Client: What surface does this nanobody cover on its target, a bacterial UPF0033 domain-containing protein?

Target: MADSTADTHLQTLDARGLHCPLPLLRTKLKLAGMSAGEQLEVLASDAGAWGDIPAYLALSDHALVSREETPEGDYRFVIKALCEEDPS

Starting nanobody: QVQLQESGGGLVQPGGSLRLSCAASGRLSSYYADSWFRQAPGKEREFVATAYSDIPHVFYADSVQGRFTVSRDNAKNTVYLQMNSLKPEDTAVYYCAIFDLLEPEEEYEYWGQGTQVTVSS

Predicted structure:
Amino acid sequence: MADSTADTHLQTLDARGLHCPLPLLRTKLKLAGMSAGEQLEVLASDAGAWGDIPAYLALSDHALVSREETPEGDYRFVIKALCEEDPS
Amino acid sequence: QVQLQESGGGLVQPGGSLRLSCAASGRLSSYYADSWFRQAPGKEREFVATAYSDIPHVFYADSVQGRFTVSRDNAKNTVYLQMNSLKPEDTAVYYCAIFDLLEPEEEYEYWGQGTQVTVSS
Repeated sequence: MADSTADTHLQTLDARGLHCPLPLLRTKLKLAGMSAGEQLEVLASDAGAWGDIPAYLALSDHALVSREETPEGDYRFVIKALCEEDPS
Repeated sequence: QVQLQESGGGLVQPGGSLRLSCAASGRLSSYYADSWFRQAPGKEREFVATAYSDIPHVFYADSVQGRFTVSRDNAKNTVYLQMNSLKPEDTAVYYCAIFDLLEPEEEYEYWGQGTQVTVSS
């Protein structure tokens, strides 16, 4: 059986239209519910999110995979949940 | 219901300092942000800084980076904005706000009454 959730399935959080600090707060809540290695796409439109989300991730165990501006002028982040996953 | 009480505004000369306080009453979740905004006459409200309940990171607007410092006392539910090297361009009504997001359908936004900061010689 091919389990597509074992591959890099990308969950999406749409935070467009939300002003700072809401895009980051929503991102933190979503990541807290995710398993290590899962990826989260975050969409935002507030200019503060461009710097706010990467700054938070740098202090966290999650990794910023990519950050880009979309053709529509929004921002797109791909984040990989890390760390809390590695209990042996 | 969360209520916010701001204090510390006033008149100061350019280059001076002020410290604003925002005391919150009521219950907050484990995931909230304390933010400062300001609004100068004839302008839209603008973001100043945000601190988060669960990490030691503070995000600042470029216009205040290096001059303003946010700190939070979680035991007292109070956030502070230390404003140094004040400029006439910092003149505004400063608002504190709390954004509390417990669950997908329980998001709350609370605002203080505002406190006036005037920087002039």

Consultant: A largely helical patch, where the target's P21, L22, L24, L25, L29 and Y56 form a hydrophobic surface bordered by charged R26, K28 and D52. Numbering runs sequentially along each chain, without an antibody scheme. All structures and binding effects here are computed, and none is an experimental observation.

Client: What does H57D do in the binder's CDR2?

Consultant: Predicted affinity is essentially unchanged. The histidine rests against the target's A55, while aspartate finds no lasting partner, so that contact seems to matter little. The starting design remains the parent sequence.

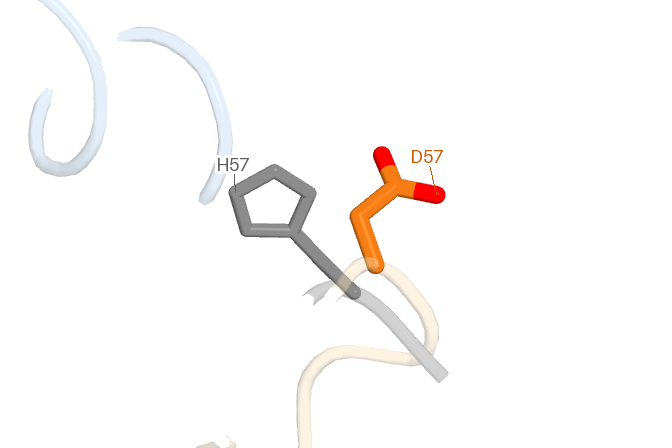
H57D, with the old binder laid onto the new pose and no target residue near enough to draw; in close-ups, old side chains are gray, new ones orange and target residues blue. These views use one predicted model apiece and draw its polar contacts as dashes; the text goes by what most predictions agree on, which may be fewer bonds.

Client: And Y52E with F59A, both in CDR2?

Consultant: This mutant underperforms in silico and is dropped. The tyrosine touches the target's P21, L24 and L25 and hydrogen-bonds to its D52; the phenylalanine meets its C20, G48 and D52. The mutant cannot be placed reliably, but removing two rings and adding an acid near an aspartate could plausibly hurt.

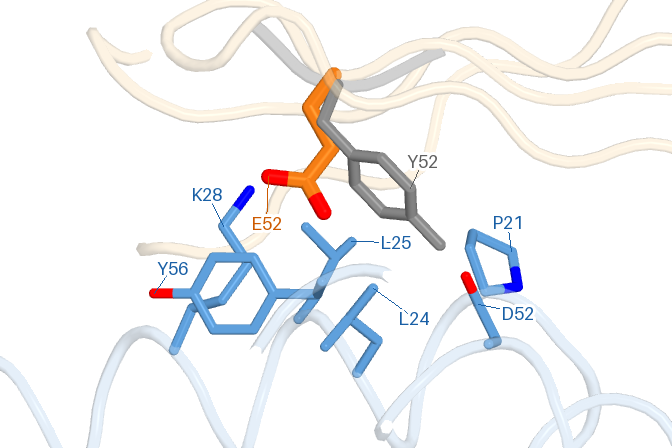
Y52E, laid onto the earlier pose, with target P21, L24, L25, K28, D52 and Y56.

Client: What about Y32M in CDR1 with Y52F?

Consultant: The calculation shows no real preference, so the parent sequence stays. Binder Y32 only grazes the target's L25, and methionine makes no steady contact. Binder F52 keeps the target's L24 and L25 but loses its P21 and the hydrogen bond, suggesting the hydroxyl is dispensable.

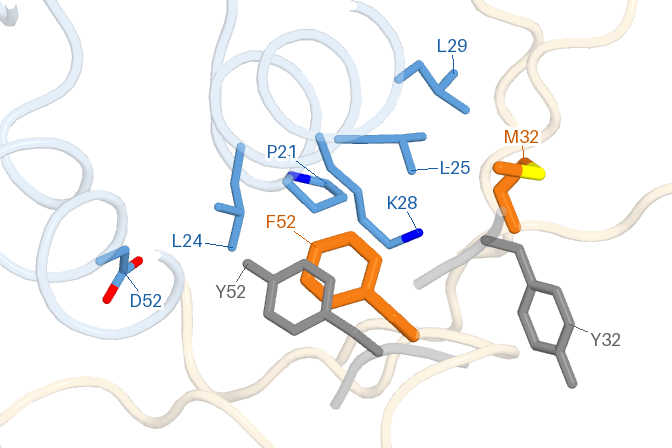
Y52F and Y32M, with target P21, L24, L25, K28, L29 and D52.

Client: How does Y31W fare in CDR1?

Consultant: Predicted affinity rises. Tyrosine lies against the target's L29, whereas tryptophan spans both L29 and K28. The broader ring probably covers more nonpolar surface, including the lysine's hydrocarbon stem. This becomes the parent sequence.

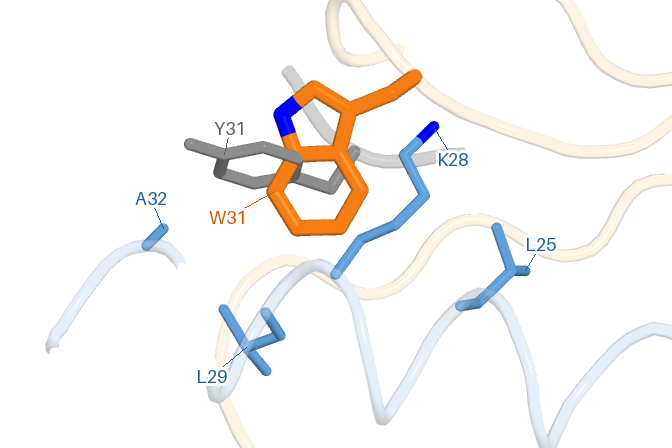
Y31W, with target L25, K28, L29 and A32.

Client: Suppose Y52F is paired with F99Y in CDR3.

Consultant: That is expected to be a much stronger binder, and both substitutions carry forward. Binder F52 trades the target's P21 and D52 for K28, keeping L24 and L25. Binder position 99 moves from the target's H19, P21 and L22 to L25. The pose shifts, bringing framework F37 and F47 onto the target's P21. The gain may reflect this reseating, and neither substitution can claim it alone.

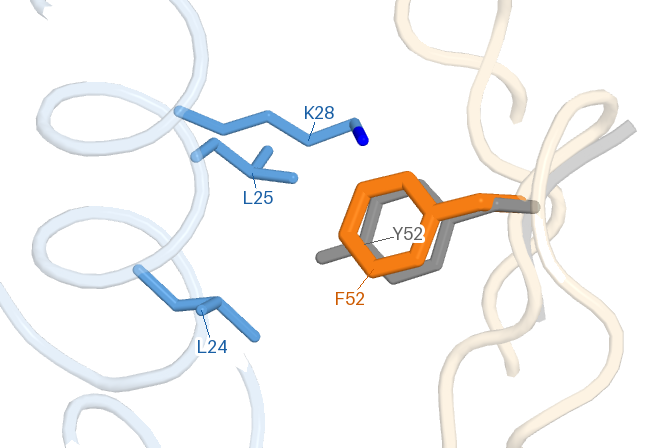
Y52F, with the old binder laid onto the new pose, beside target L24, L25 and K28.

Client: What of T50D in CDR2 with E107V in CDR3?

Consultant: The calculation strongly disfavors them, and neither is kept. Binder position 50 still touches the target's P21, but now puts a negative charge near the target's D52, and the framework rings lose P21. Valine reaches the target's L22 and R26, where glutamate only brushed L22. Repulsion is a plausible cause, though not isolated.

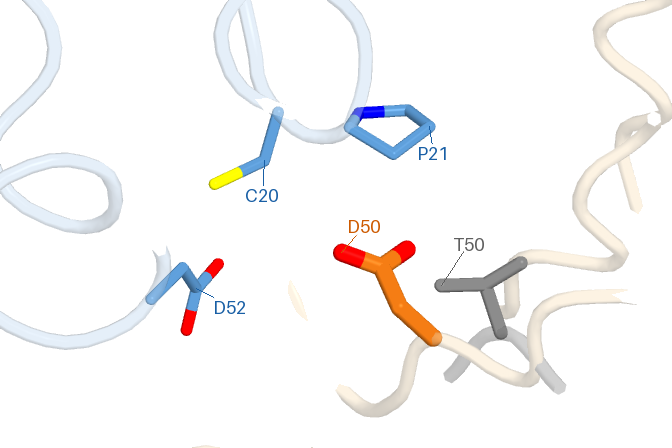
T50D, with target C20, P21 and D52.

Client: And Y99M with E105W, both in CDR3?

Consultant: Predicted affinity falls sharply, so the parent sequence stands. Methionine touches the target's L25 just as tyrosine does. Binder E105 skims the target's R26, tryptophan settles nowhere, and binder P104 leaves the target's L29. These modest changes do not readily explain so large a drop.

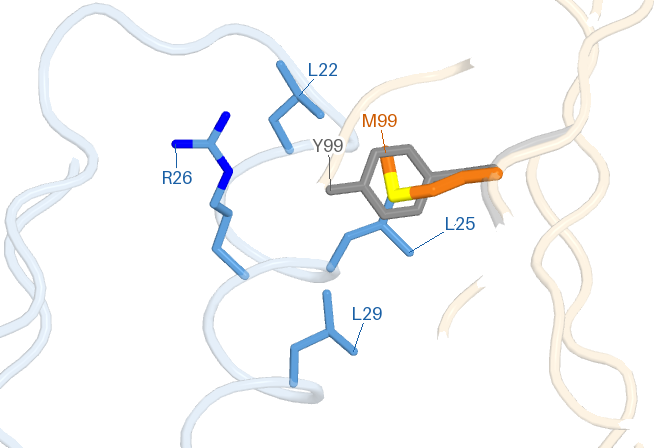
Y99M, with target L22, L25, R26 and L29.

Client: What happens with F59W in CDR2 and L101M in CDR3?

Consultant: The pair outperforms in silico and becomes the parent sequence. Tryptophan keeps the target's L24, D52 and Y56, exchanges its A55 for L59, and hydrogen-bonds to its D52 backbone, which phenylalanine cannot do. Methionine retains leucine's contact with the target's L29 and adds K28. Either could contribute.

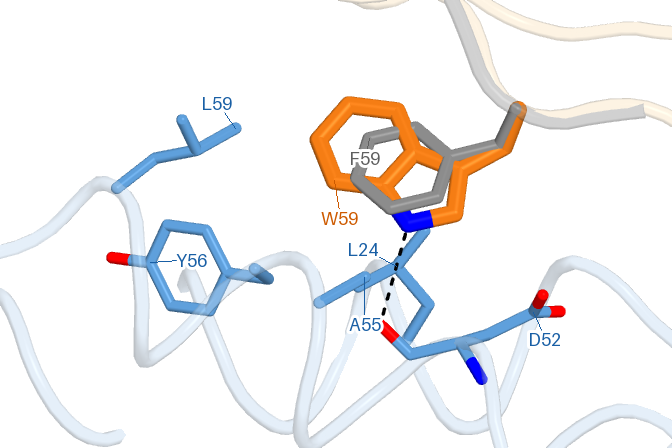
F59W, with target L24, D52, A55, Y56 and L59.

Client: How about D54N in CDR2 with M101L?

Consultant: By the model, this mutant is far less likely to bind, and it is set aside. No dependable pose emerges. Asparagine lacks the charge for binder D54's salt bridge to the target's K28, which binder M101 also touches. Earlier parent sequences accommodate leucine, so I suspect the lost charge, without proof.

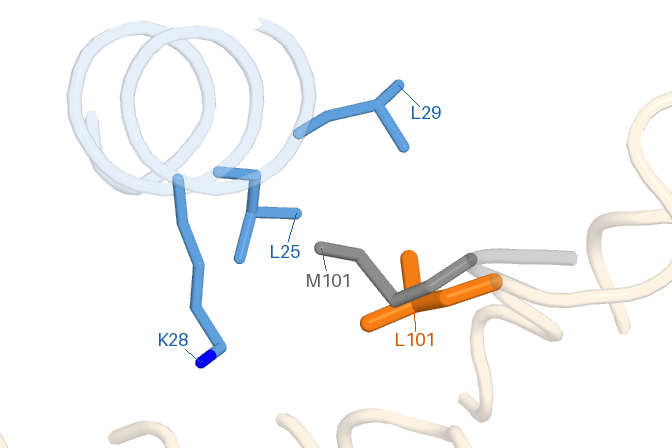
M101L, laid onto the earlier pose, with target L25, K28 and L29.

Client: And M101Y alone?

Consultant: It is expected to be a much weaker binder, so methionine stays. Tyrosine keeps the target's L29 but loses K28. Elsewhere in CDR3, P104 leaves the target's L29, Y108 leaves its P21, and E106 loses a backbone hydrogen bond to its R26. The rigid ring seems to unsettle the loop, despite a new salt bridge from binder E107 to target R26.

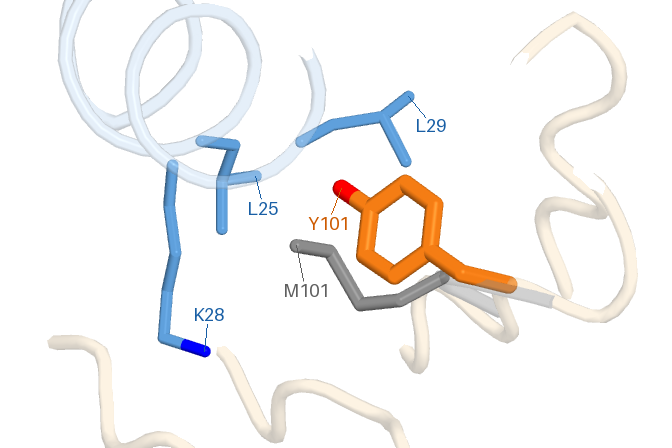
M101Y, with target L25, K28 and L29.

Client: What about S35G in CDR1 with Y108I in CDR3?

Consultant: They underperform badly in silico and are discarded. Serine scarcely reaches the target's P21, and glycine has no steady contact. Tyrosine covers the target's P21, L22 and L25, while isoleucine holds none of them. That loss may matter, though glycine could also loosen the binder's fold.

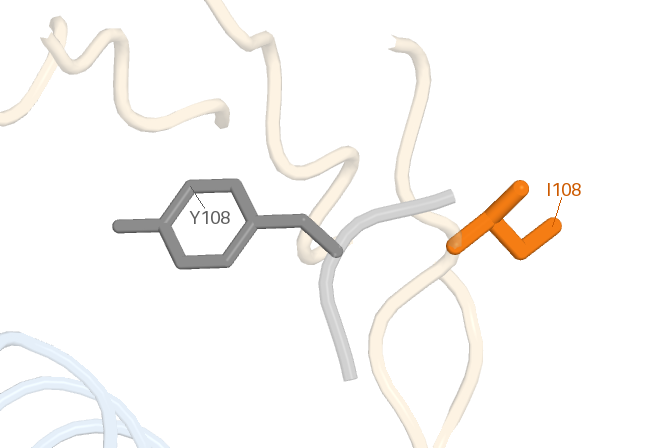
Y108I, with the old binder laid onto the new pose and no target residue near enough to draw.

Client: Suppose A33Y in CDR1 comes with D54Q.

Consultant: Predicted affinity falls steeply, and the parent sequence is retained. Alanine sits against the target's L25, where tyrosine may not fit, and neutral glutamine cannot form the salt bridge with the target's K28. Without a trustworthy pose, both explanations remain conjecture.

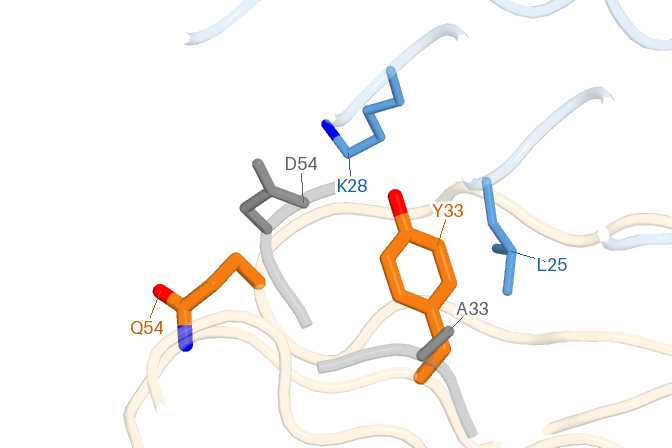
A33Y and D54Q, laid onto the earlier pose, with target L25 and K28.

Client: How do W59F and Y108E fare?

Consultant: The calculation disfavors them heavily, so neither carries forward. Phenylalanine keeps the target's L24 and D52 but loses its Y56, L59 and the backbone hydrogen bond. Glutamate abandons the hydrophobic patch that tyrosine covers. New salt bridges, from binder E105 and E107 to target K30 and R26 respectively, apparently cannot compensate.

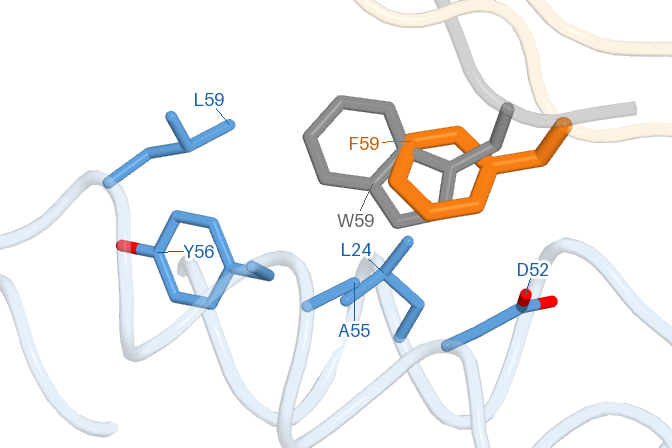
W59F, with target L24, D52, A55, Y56 and L59.

Client: And W59E with Y108L?

Consultant: This mutant is much less likely to bind, by the model, and is also dropped. The pose shifts, and glutamate lies against the target's C20 and D52, replacing tryptophan's hydrogen bond with probable repulsion. Leucine holds none of tyrosine's contacts.

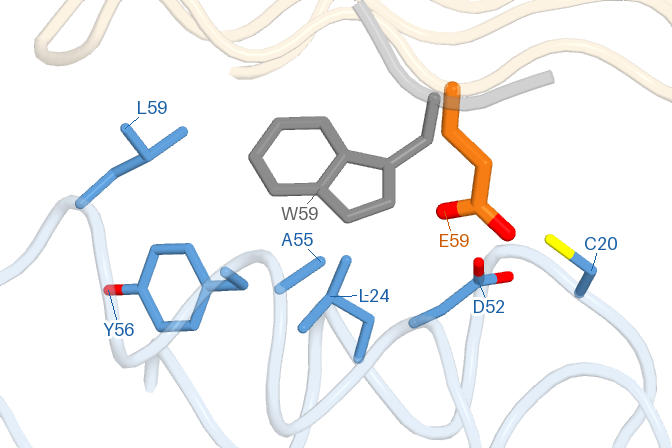
W59E, with target C20, L24, D52, A55, Y56 and L59.

Client: What do D54M and I55V do in CDR2?

Consultant: Predicted affinity falls a long way, leaving the parent sequence in place. Methionine cannot pair with the charge of the target's K28, and valine is shorter than the isoleucine touching the target's Y56. Every mutant lacking binder D54 has an uncertain pose, including this one, which implicates the salt bridge, although each carries another substitution.

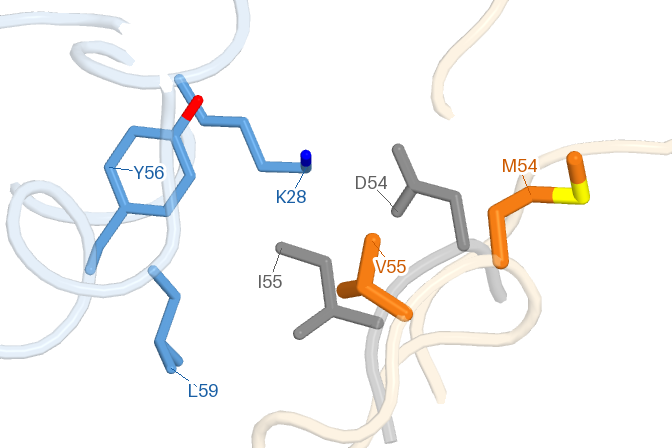
I55V and D54M, laid onto the earlier pose, with target K28, Y56 and L59.

Client: What about W59L by itself?

Consultant: It underperforms by a wide margin in silico, so tryptophan stays. Leucine touches the target's L24 and D52 but misses its Y56, L59 and the backbone hydrogen bond. Binder F52 also loses the target's L24. Being hydrophobic seems insufficient here without the indole's reach and NH group.

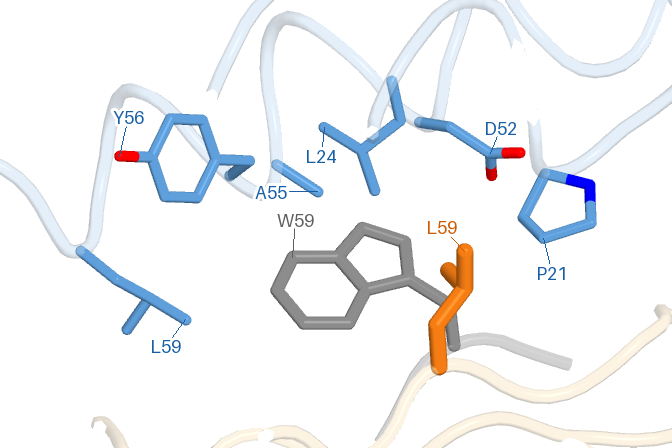
W59L, with target P21, L24, D52, A55, Y56 and L59.

Client: And Y108L by itself?

Consultant: A weaker binder is expected, and tyrosine is kept. Leucine gives up the target's P21, L22 and L25, and binder E106 loses its backbone hydrogen bond to the target's R26. The ring probably both covers the patch and steadies CDR3. The drop is milder than with W59E alongside, suggesting that glutamate adds its own cost.

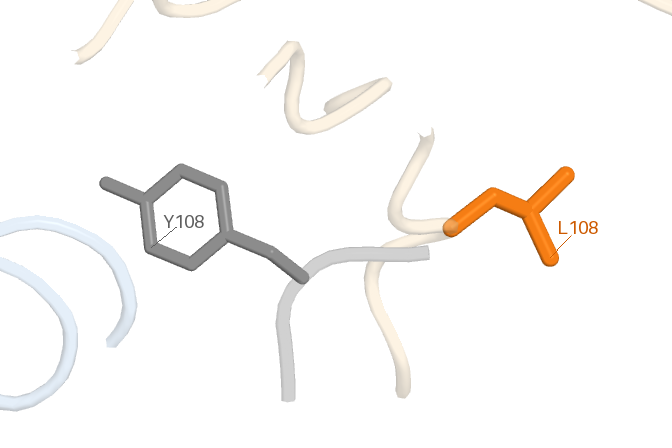
Y108L, with the old binder laid onto the new pose and no target residue near enough to draw.

Client: How does F52I combine with W59L?

Consultant: The pair is strongly disfavored by the calculation and is not kept. Isoleucine retains the target's L25 and K28, and leucine only its D52, so neither covers the target's L24, as both rings do. W59L alone already brings a large predicted loss, leaving isoleucine's share unclear.

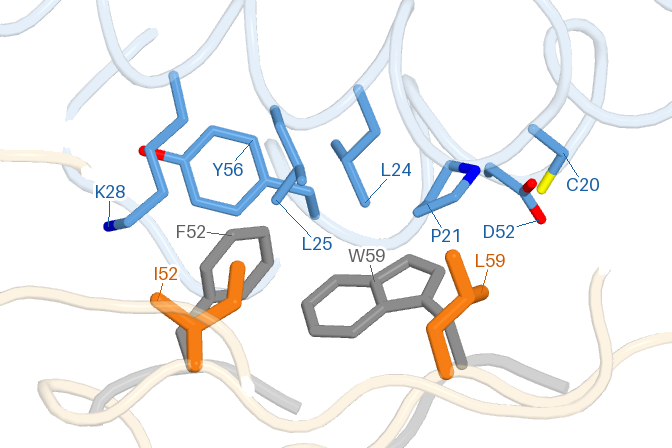
W59L and F52I, with target C20, P21, L24, L25, K28, D52 and Y56.

Client: What about W31R with P104A in CDR3?

Consultant: Predicted affinity falls, and the parent sequence stands. Tryptophan covers the target's K28, L29 and A32, whereas arginine finds no stable contact. Alanine only grazes the target's L29, against which proline nestles. Both substitutions uncover that leucine, a likely reason for the decline.

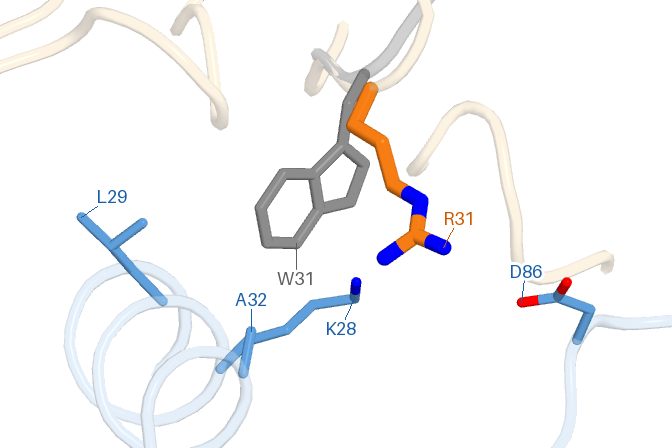
W31R, with target K28, L29, A32 and D86.

Client: Which design comes out best overall?

Consultant: The one carrying Y31W, Y52F, F59W, F99Y and L101M. It has a confidently modelled interface and is expected to be a much stronger binder than the starting nanobody.

Its sequence: QVQLQESGGGLVQPGGSLRLSCAASGRLSSWYADSWFRQAPGKEREFVATAFSDIPHVWYADSVQGRFTVSRDNAKNTVYLQMNSLKPEDTAVYYCAIYDMLEPEEEYEYWGQGTQVTVSS

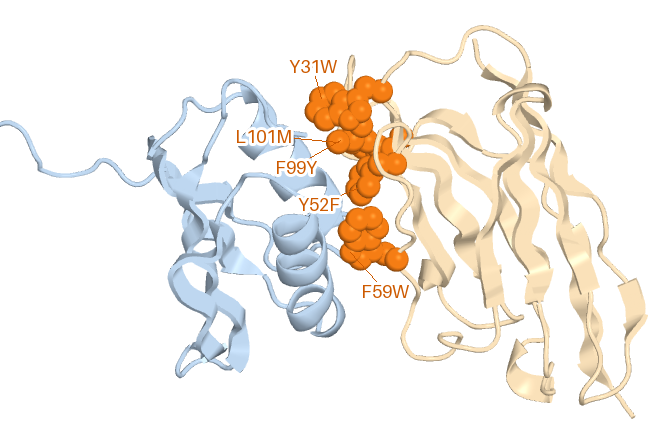
The whole final complex, with the target pale blue, the binder pale orange and side chains that differ from the start as orange spheres.

Client: So what does this target want from a binder?

Consultant: The predictions favor broad aromatic cover of its hydrophobic patch. Single substitutions give the clearest support: binder W31 over the target's K28, L29 and A32; binder W59 across the target's L24, Y56 and L59, with a hydrogen bond to its D52 backbone; and binder Y108 on the target's P21, L22 and L25. At binder position 101, flexible methionine is favored over tyrosine.

Paired substitutions suggest, less firmly, keeping the binder's F52 and Y99 rings against the target's L25, a small residue at binder position 33, and binder D54 opposite the target's K28.

The predictions argue against placing acids near the target's D52, as at binder positions 50 and 59, against swapping the central rings for smaller aliphatic side chains, and against trading hydrophobic cover for peripheral salt bridges.